# Side-chain swaps in a nanobody against arylesterase

Target, arylesterase: MMVAYGRRAALQKGLLLFATGAAAQNPAPIRLLALGDSLTAGYGLPRGEGFVPQLQAALVARGRAVRVLDGGVSGDTMAGGAARLDWAMADRPQAAMVALGGNDGLRGLPPPRMAEALESILSRLEARRIPTLLAGMHAPPNLGADYARSFHAVFTEASNRRPQLIFVPFFLEGVAGDRALNQADGIHPNPRGVAEMIRHILPATEQLLDRVASPPAG

Starting nanobody, numbered sequentially along the chain: EVQVVESGGGLVQPGGSLRLSCAASGFSSTSYIPLLGWYRQAPGNQHERVAIIDDDGNTKYPDSVKGRFTISRDNAKNTGYLQMNSLKSEDTAVYYCATIIQDPYYRAKDYWGQGTQVTVSS

In silico complex, binder last:
């Protein structure tokens, strides 16, 4: 719902019948929300070289009728994403990719607070019947093993509770720690790093899109 | 109490311009606004996002307003703006400002204004 203060979104169902005999139209693209932070927003990258444009291009190259909606906000935490989820719903997404938590880890924020926010995001997407892919994160290694374990457990436990959630355990798999794939700050991917992120996430993303086209039986 | 107040709406002819303002107040000086946006709702329609801006100044617009609308913000005044140019009758709507306010304990919540009417009519 776009406006949370007691307002209700009116979901208009329109059956629009056009004259027969028109040339066949391409199917309307599936609206895929990419809810995320600077990794999703493409921080520091030239236009067209960030995660959302590269994902869009890769899916189109795979023959998918999709529009990737850029829901990336640099610096955002899991709580920030939860607070703005209804803003993202104004675009009426049919599927969602959730890739947050990196900033929670960089700031050493409490994993239970991140878990509460993630639960809010996932339950609200479920209530709208939006198939969801969760891309997990790891904490920076310097925060200690107990923090790292608790941090990652937020993602794995959310996935364990939700059999229909598509889960990619680590959004930066194959990219984190590789200087050739990151910008000078060592934490934001360069365009080659983004391409590797796309290669990594693409099979799960196609699985997600298949669920919109062919919802699971009951 | 947190308040978000819009102003600057009104009646304008097609092709005209308006500048909307959004003032946020009533929160601690240790809190900040990571995200500010403008939404609109015409009678009988769902809400539509028309602009968002983060605290680094990055902006996003839907195709329906891109090139005509410009969002900006003044962080020192906790105020956002929407410059609307080349207005069309389909831009007629109630325009709402929305903010995310984050406190030093990393709790974040959205706050919405009551809306300001924009009417584009010849």
């Amino acid at each position: 719902m776009m406006v949370a203060y007691g307002r209700r979104a009116a979901l208009q169902k329109g059956l629009l019948l056009f004259a027969t005999g028109a040339a066949a139209q391409n199917p309307a693209p599936i609206r895929l929300l990419a809810l995320g932070d600077s990794l999703t927003a493409g921080y520091g990258l030239p236009r067209g070289e960030g995660f959302v444009p590269q994902l869009q291009a890769a899916l189109v190259a795979r023959g998918r009728a999709v529009r990737v909606l850029d829901g990336g906000v640099s610096g955002d935490t899991m709580a920030g994403g939860a607070a703005r989820l209804d803003w993202a719903m104004a675009d009426r997404p049919q599927a969602a990719m959730v890739a947050l938590g990196g900033n929670d880890g960089l700031r050493g924020l409490p994993p239970p607070r991140m878990a509460e926010a993630l639960e809010s995001i996932l339950s609200r997407l479920e209530a709208r019947r939006i198939p969801t892919l969760l891309a997990g994160m790891h904490a920076p290694p310097n925060l200690g093993a107990d923090y790292a374990r608790s941090f990652h457990a937020v993602f794995t436990e959310a996935s364990n509770r939700r059999p229909q959630l598509i889960f990619v355990p680590f959004f930066l798999e194959g990219v984190a720690g590789d200087r050739a794939l990151n910008q000078a700050d060592g934490i934001h991917p360069n365009p080659r790093g983004v391409a590797e992120m796309i290669r990594h996430i693409l099979p799960a993303t196609e699985q997600l899109l298949d669920r919109v086209a062919s919802p699971p039986a009951g | 109490e947190v308040q978000v107040v819009e102003s600057g709406g009104g009646l304008v002819q097609p092709g005209g311009s308006l500048r909307l303002s959004c003032a946020a107040s009533g929160f601690s000086s240790t809190s900040y606004i990571p995200l500010l946006g403008w939404y609109r709702q015409a009678p009988g329609n769902q809400h539509e996002r028309v602009a968002i801006i983060d605290d680094d100044g990055n902006t996003k617009y839907p195709d329906s307003v891109k090139g005509r609308f410009t969002i900006s913000r003044d962080n020192a005044k906790n105020t956002g703006y929407l410059q609307m140019n080349s207005l069309k009758s389909e831009d007629t709507a109630v325009y709402y400002c929305a903010t995310i306010i984050q406190d030093p304990y990393y709790r974040a919540k959205d706050y919405w204004g009551q809306g300001t009417q924009v009417t584009v009519s010849s």

All structures and binding outcomes here are predicted by computation; none is measured.

## 1. Positions 98 and 111

The first mutant swaps alanine 98 to isoleucine and tyrosine 111 to arginine, both in the binder's CDR3, and underperforms the starting design in silico. Ala98 rests against target Trp87, while Tyr111 has no stable partner. The mutant cannot be placed reliably on the target. Branched isoleucine may crowd Trp87, but either swap could be responsible.

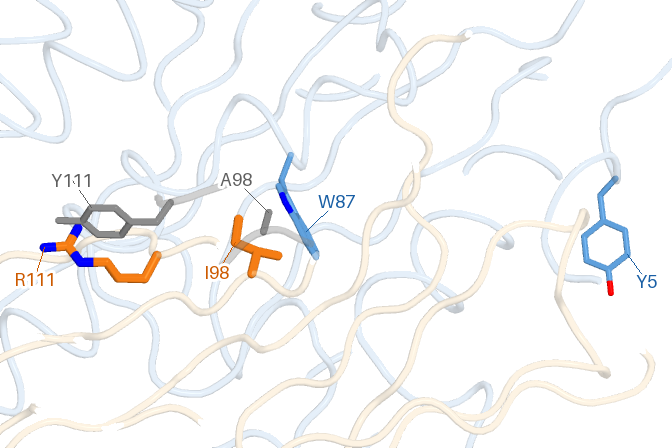
Alanine 98 to isoleucine and tyrosine 111 to arginine, with old side chains gray, new ones orange, and target Tyr5 and Trp87 blue. These views use one predicted model apiece and draw its polar contacts as dashes; the text follows the consensus of the predictions, so the two can differ.

## 2. Positions 52 and 54

Changing isoleucine 52 to methionine and aspartate 54 to tyrosine in CDR2 is expected to hurt. In the starting design, Ile52 lies against target Trp87 and Asp54 grazes target Ser74. With two longer side chains here, no dependable binding mode emerges, and their effects cannot be separated.

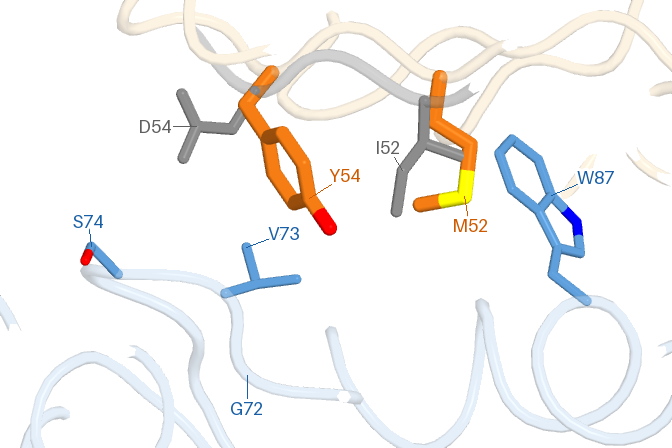
Isoleucine 52 to methionine and aspartate 54 to tyrosine, with target Val73, Ser74 and Trp87.

## 3. Positions 54 and 106

Aspartate 54 to phenylalanine in CDR2, paired with tyrosine 106 to tryptophan in CDR3, scores below the starting design. One swap puts a nonpolar ring near polar target Ser74, and the other enlarges the ring that meets target Leu109. Either could disturb the fit, but the mutant's placement is too uncertain to tell.

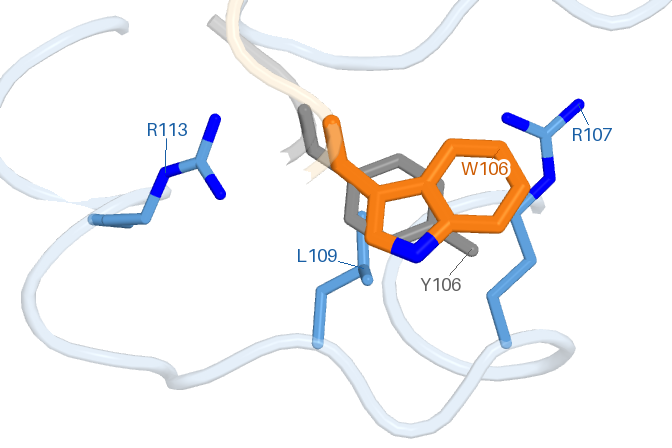
Tyrosine 106 to tryptophan, with target Arg107, Leu109 and Arg113.

## 4. Position 54

For aspartate 54 to tyrosine alone, the predicted effect is negative, so the starting design remains the current lead. Again there is no convincing complex, which the loss of a marginal contact with target Ser74 hardly explains. An aromatic ring here, or the missing charge, may also have hurt mutants 2 and 3.

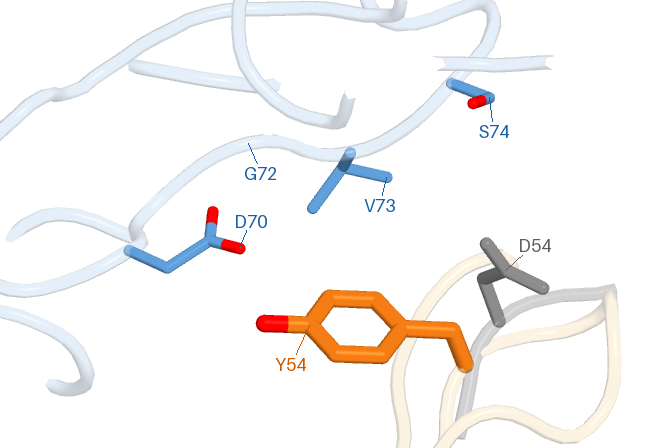
Aspartate 54 to tyrosine, with target Asp70, Gly72, Val73 and Ser74.

## 5. Position 107

Swapping the binder's arginine 107 to tyrosine in CDR3 gives a mutant that outperforms the current lead in silico and replaces it. The arginine has no lasting contact, whereas the tyrosine lies against target Arg113 and hydrogen-bonds to it. A neutral, polar ring plausibly suits that positively charged neighbor better than another positive charge does.

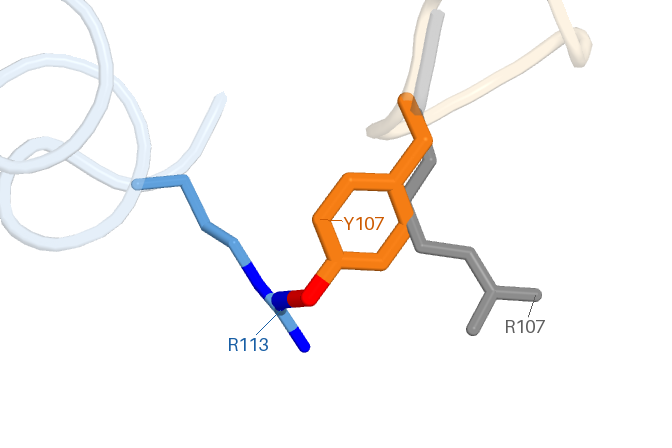
Binder arginine 107 to tyrosine, with target Arg113.

## 6. Positions 34 and 109

With proline 34 to lysine in CDR1 and lysine 109 to glutamate in CDR3, the mutant scores far above the current lead, and both swaps are kept. Pro34 has no steady partner, but Lys34 reaches the backbone of target Ser74 with a hydrogen bond. Residue 109 only brushes target Ala83 before and after.

Elsewhere, binder Lys60 stops packing against target Asp70, and binder Asp110 loses its hydrogen bond to target Trp87. The new Lys34 bond is a plausible source of the gain, although the charge reversal at 109 may contribute.

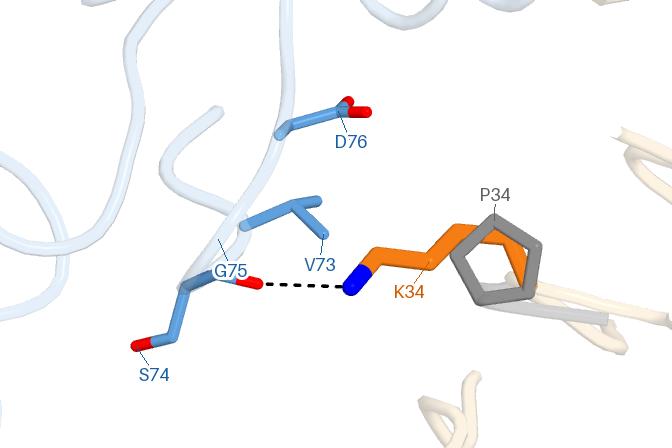
Proline 34 to lysine, with target Val73, Ser74, Gly75 and Asp76.

## 7. Position 98

Alanine 98 to phenylalanine is far inferior to the current lead by the score. Alanine's methyl group sits against target Trp87, and with a ring in its place the binder has no reliable orientation. Taken with the isoleucine of mutant 1, this suggests room for only a small side chain.

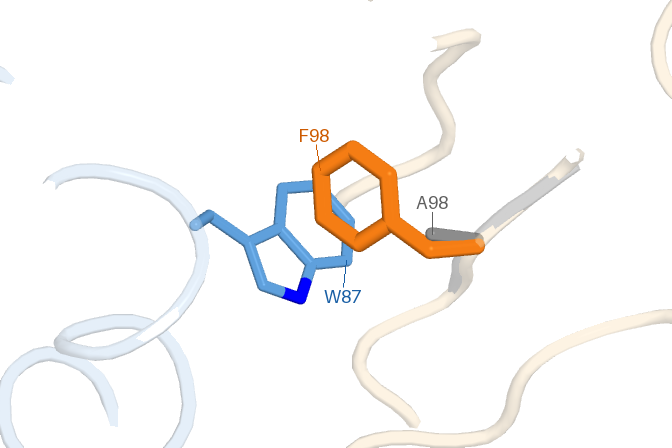
Alanine 98 to phenylalanine beside target Trp87, with the mutant laid onto the earlier design's pose.

## 8. Position 34

The swap of lysine 34 to tyrosine has a strongly negative predicted effect. Tyr34 packs against and hydrogen-bonds to target Asp76, but gives up the bond to the target's Ser74 backbone. The new contacts evidently do not compensate, perhaps because a flexible, positive side chain better suits this backbone and the nearby acid.

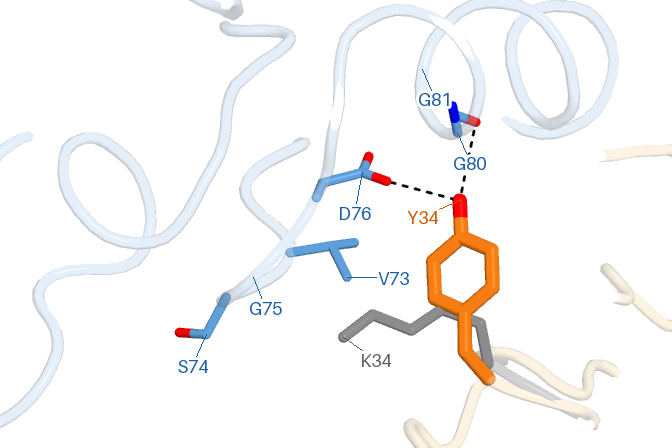
Lysine 34 to tyrosine, with target Val73, Ser74, Gly75 and Asp76.

## 9. Positions 32 and 104

Together, tyrosine 32 to phenylalanine in CDR1 and proline 104 to glutamate in CDR3 are expected to help, and both enter the current lead. Neither ring at 32 engages the target consistently. Pro104 makes a backbone hydrogen bond to target Arg107, while Glu104 holds no stable contact. The contacts do not explain this gain.

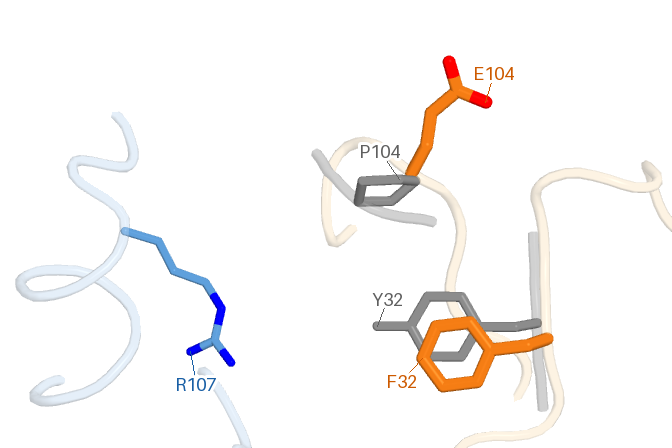
Tyrosine 32 to phenylalanine and proline 104 to glutamate, with target Arg107.

## 10. Positions 34 and 106

A mutant carrying lysine 34 to asparagine and tyrosine 106 to tryptophan greatly underperforms the current lead in silico. The shorter Asn34 loses the bond to target Ser74 and merely skims Val73 and Asp76. Trp106 preserves tyrosine's packing against target Thr77, Arg107 and Leu109, but not its hydrogen bond to that arginine. Binder Tyr105 also loses a backbone hydrogen bond to target Arg113. These lost bonds may explain the drop, though neither swap is isolated.

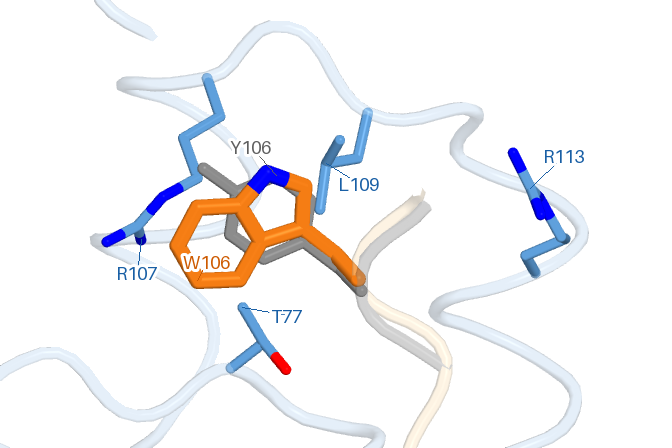
Tyrosine 106 to tryptophan, with target Thr77, Arg107, Leu109 and Arg113.

## 11. Positions 36 and 52

Leucine 36 to threonine in CDR1, with isoleucine 52 to phenylalanine in CDR2, is inferior by the score. In the current lead, both residues only graze target Trp87. Thr36 does likewise, while Phe52 packs against target Val73 and Trp87, and binder Asp110 regains its hydrogen bond to Trp87. These added contacts leave the decline unexplained, though replacing leucine might disturb the nanobody's own packing.

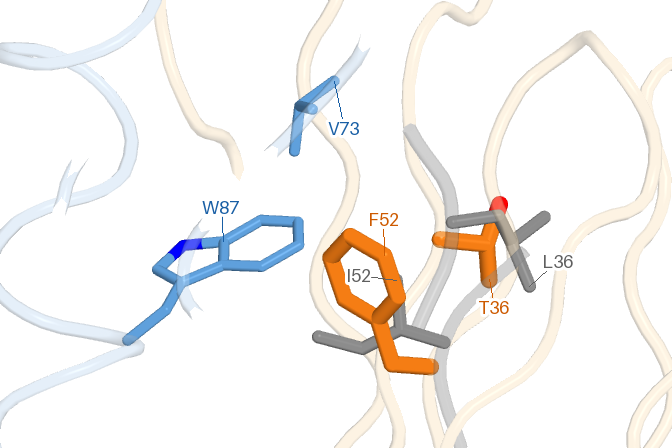
Leucine 36 to threonine and isoleucine 52 to phenylalanine, with target Val73 and Trp87.

## 12. Position 106

Tyrosine 106 to serine scores far below the current lead. Serine still hydrogen-bonds to target Arg107, but the packing against target Thr77, Arg107 and Leu109 disappears. Since this is the only swap, the ring appears to supply something that a hydroxyl alone cannot.

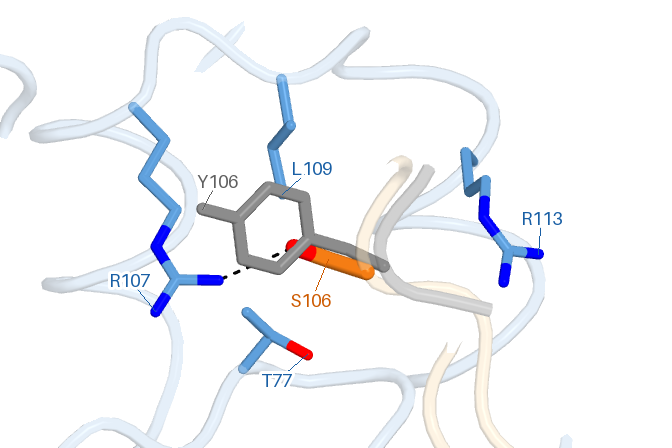
Tyrosine 106 to serine, with target Thr77, Arg107, Leu109 and Arg113.

## 13. Positions 98 and 106

Combining alanine 98 to phenylalanine with tyrosine 106 to isoleucine is expected to hurt severely. No trustworthy arrangement of the complex results. Phe98, which replaces the small contact with target Trp87, has that effect alone in mutant 7, so the cost of removing the ring and hydroxyl at 106 cannot be judged here.

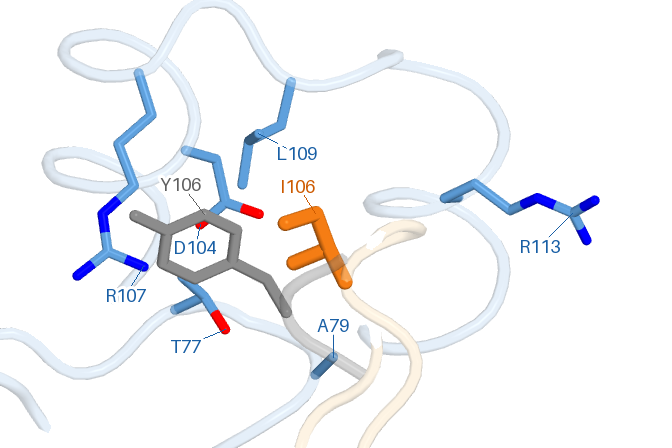
Tyrosine 106 to isoleucine, with target Thr77, Arg107, Leu109 and Arg113.

## 14. Positions 102 and 108

Swapping glutamine 102 to arginine and alanine 108 to tyrosine, both in CDR3, gives a mutant that is superior by the score and becomes the current lead. Residue 102 has no persistent contact in either form. Ala108 scarcely reaches the target helix at Ala79, Gly80 and Ala83, whereas Tyr108 covers these residues and hydrogen-bonds to target Asp76 and the Thr77 backbone. Such small helix residues plausibly leave a flat surface for a ring.

The binder also shifts: its Tyr39 gains a hydrogen bond to the target's Trp87 backbone, its Ile52 settles against Trp87, and its Tyr106 adds a backbone bond to target Arg113. The contacts point to Tyr108, but a contribution from Arg102 cannot be excluded.

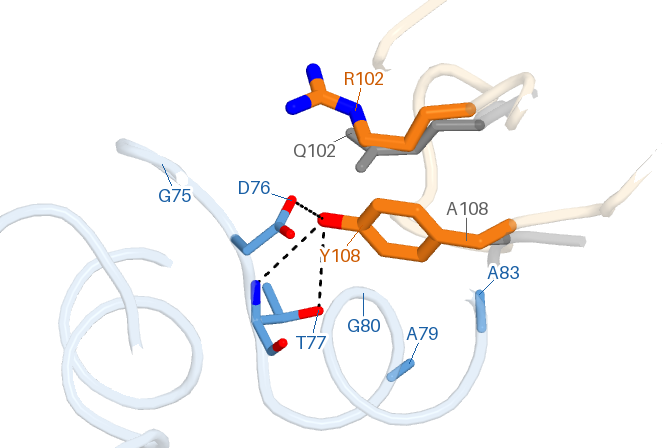
Glutamine 102 to arginine and alanine 108 to tyrosine, with target Asp76, Thr77, Ala79, Gly80 and Ala83.

## 15. Positions 105 and 110

For tyrosine 105 to aspartate and aspartate 110 to serine in CDR3, the predicted effect is roughly neutral, and the current lead stands. Residue 105 keeps its hydrogen bond to target Arg113, as is reasonable for a bond made through the backbone. Ser110 retains the hydrogen bond that Asp110 again makes to target Trp87, but loses the packing. Binder Tyr39's bond and Ile52's contact with Trp87 also lapse, at no clear net cost.

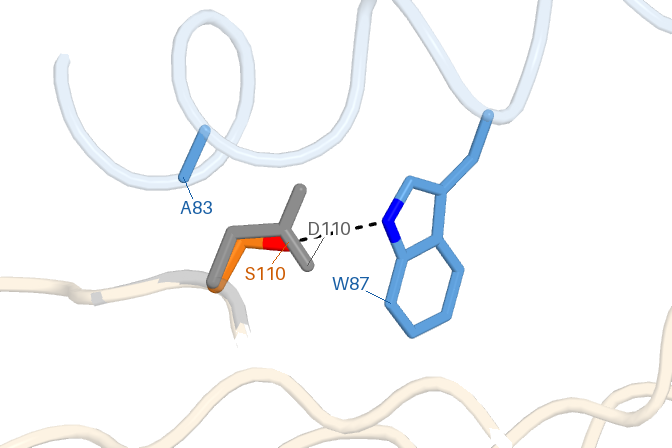
Aspartate 110 to serine, with target Ala83 and Trp87.

## The final design and what the target favors

Mutant 14 is the overall best, scoring far above the starting design with a confidently predicted interface. It carries Phe32, Lys34, Arg102, Glu104, Tyr107, Tyr108 and Glu109.

Final sequence: EVQVVESGGGLVQPGGSLRLSCAASGFSSTSFIKLLGWYRQAPGNQHERVAIIDDDGNTKYPDSVKGRFTISRDNAKNTGYLQMNSLKSEDTAVYYCATIIRDEYYYYEDYWGQGTQVTVSS

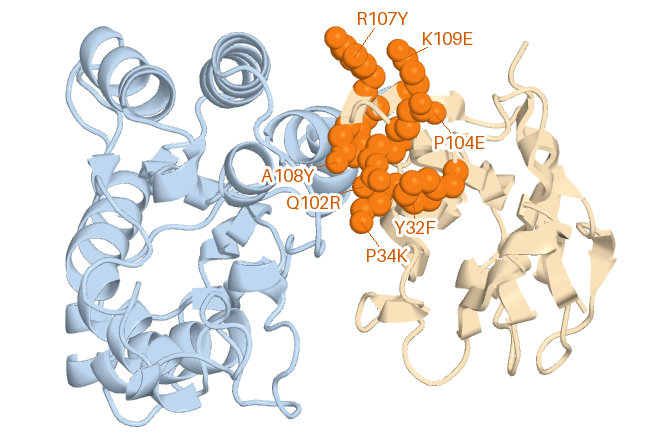
The final complex, with the target pale blue, the binder pale orange and side chains that differ from the start as orange spheres.

The predictions favor a largely nonpolar cradle for target Trp87, formed by binder Leu35, Tyr39, Ile52, Ile100 and a small Ala98. Binder Arg49, Lys60 and Asp63 add salt bridges to target Asp91, Asp70 and Arg67 respectively, although no swap tests them.

They also favor a long, positive hydrogen-bond donor at binder position 34 for the target's Ser74 backbone. In CDR3 they favor tyrosines, which can both pack and hydrogen-bond: Tyr106 against target Thr77, Arg107 and Leu109, Tyr107 against target Arg113, and probably Tyr108 across the helix around target Gly80.

The computed results argue against bulk at binder position 98, aromatic rings at 54, tyrosine at 34 and loss of the ring at 106. As mutants 8 and 11 show, additional contacts alone do not ensure better predicted binding.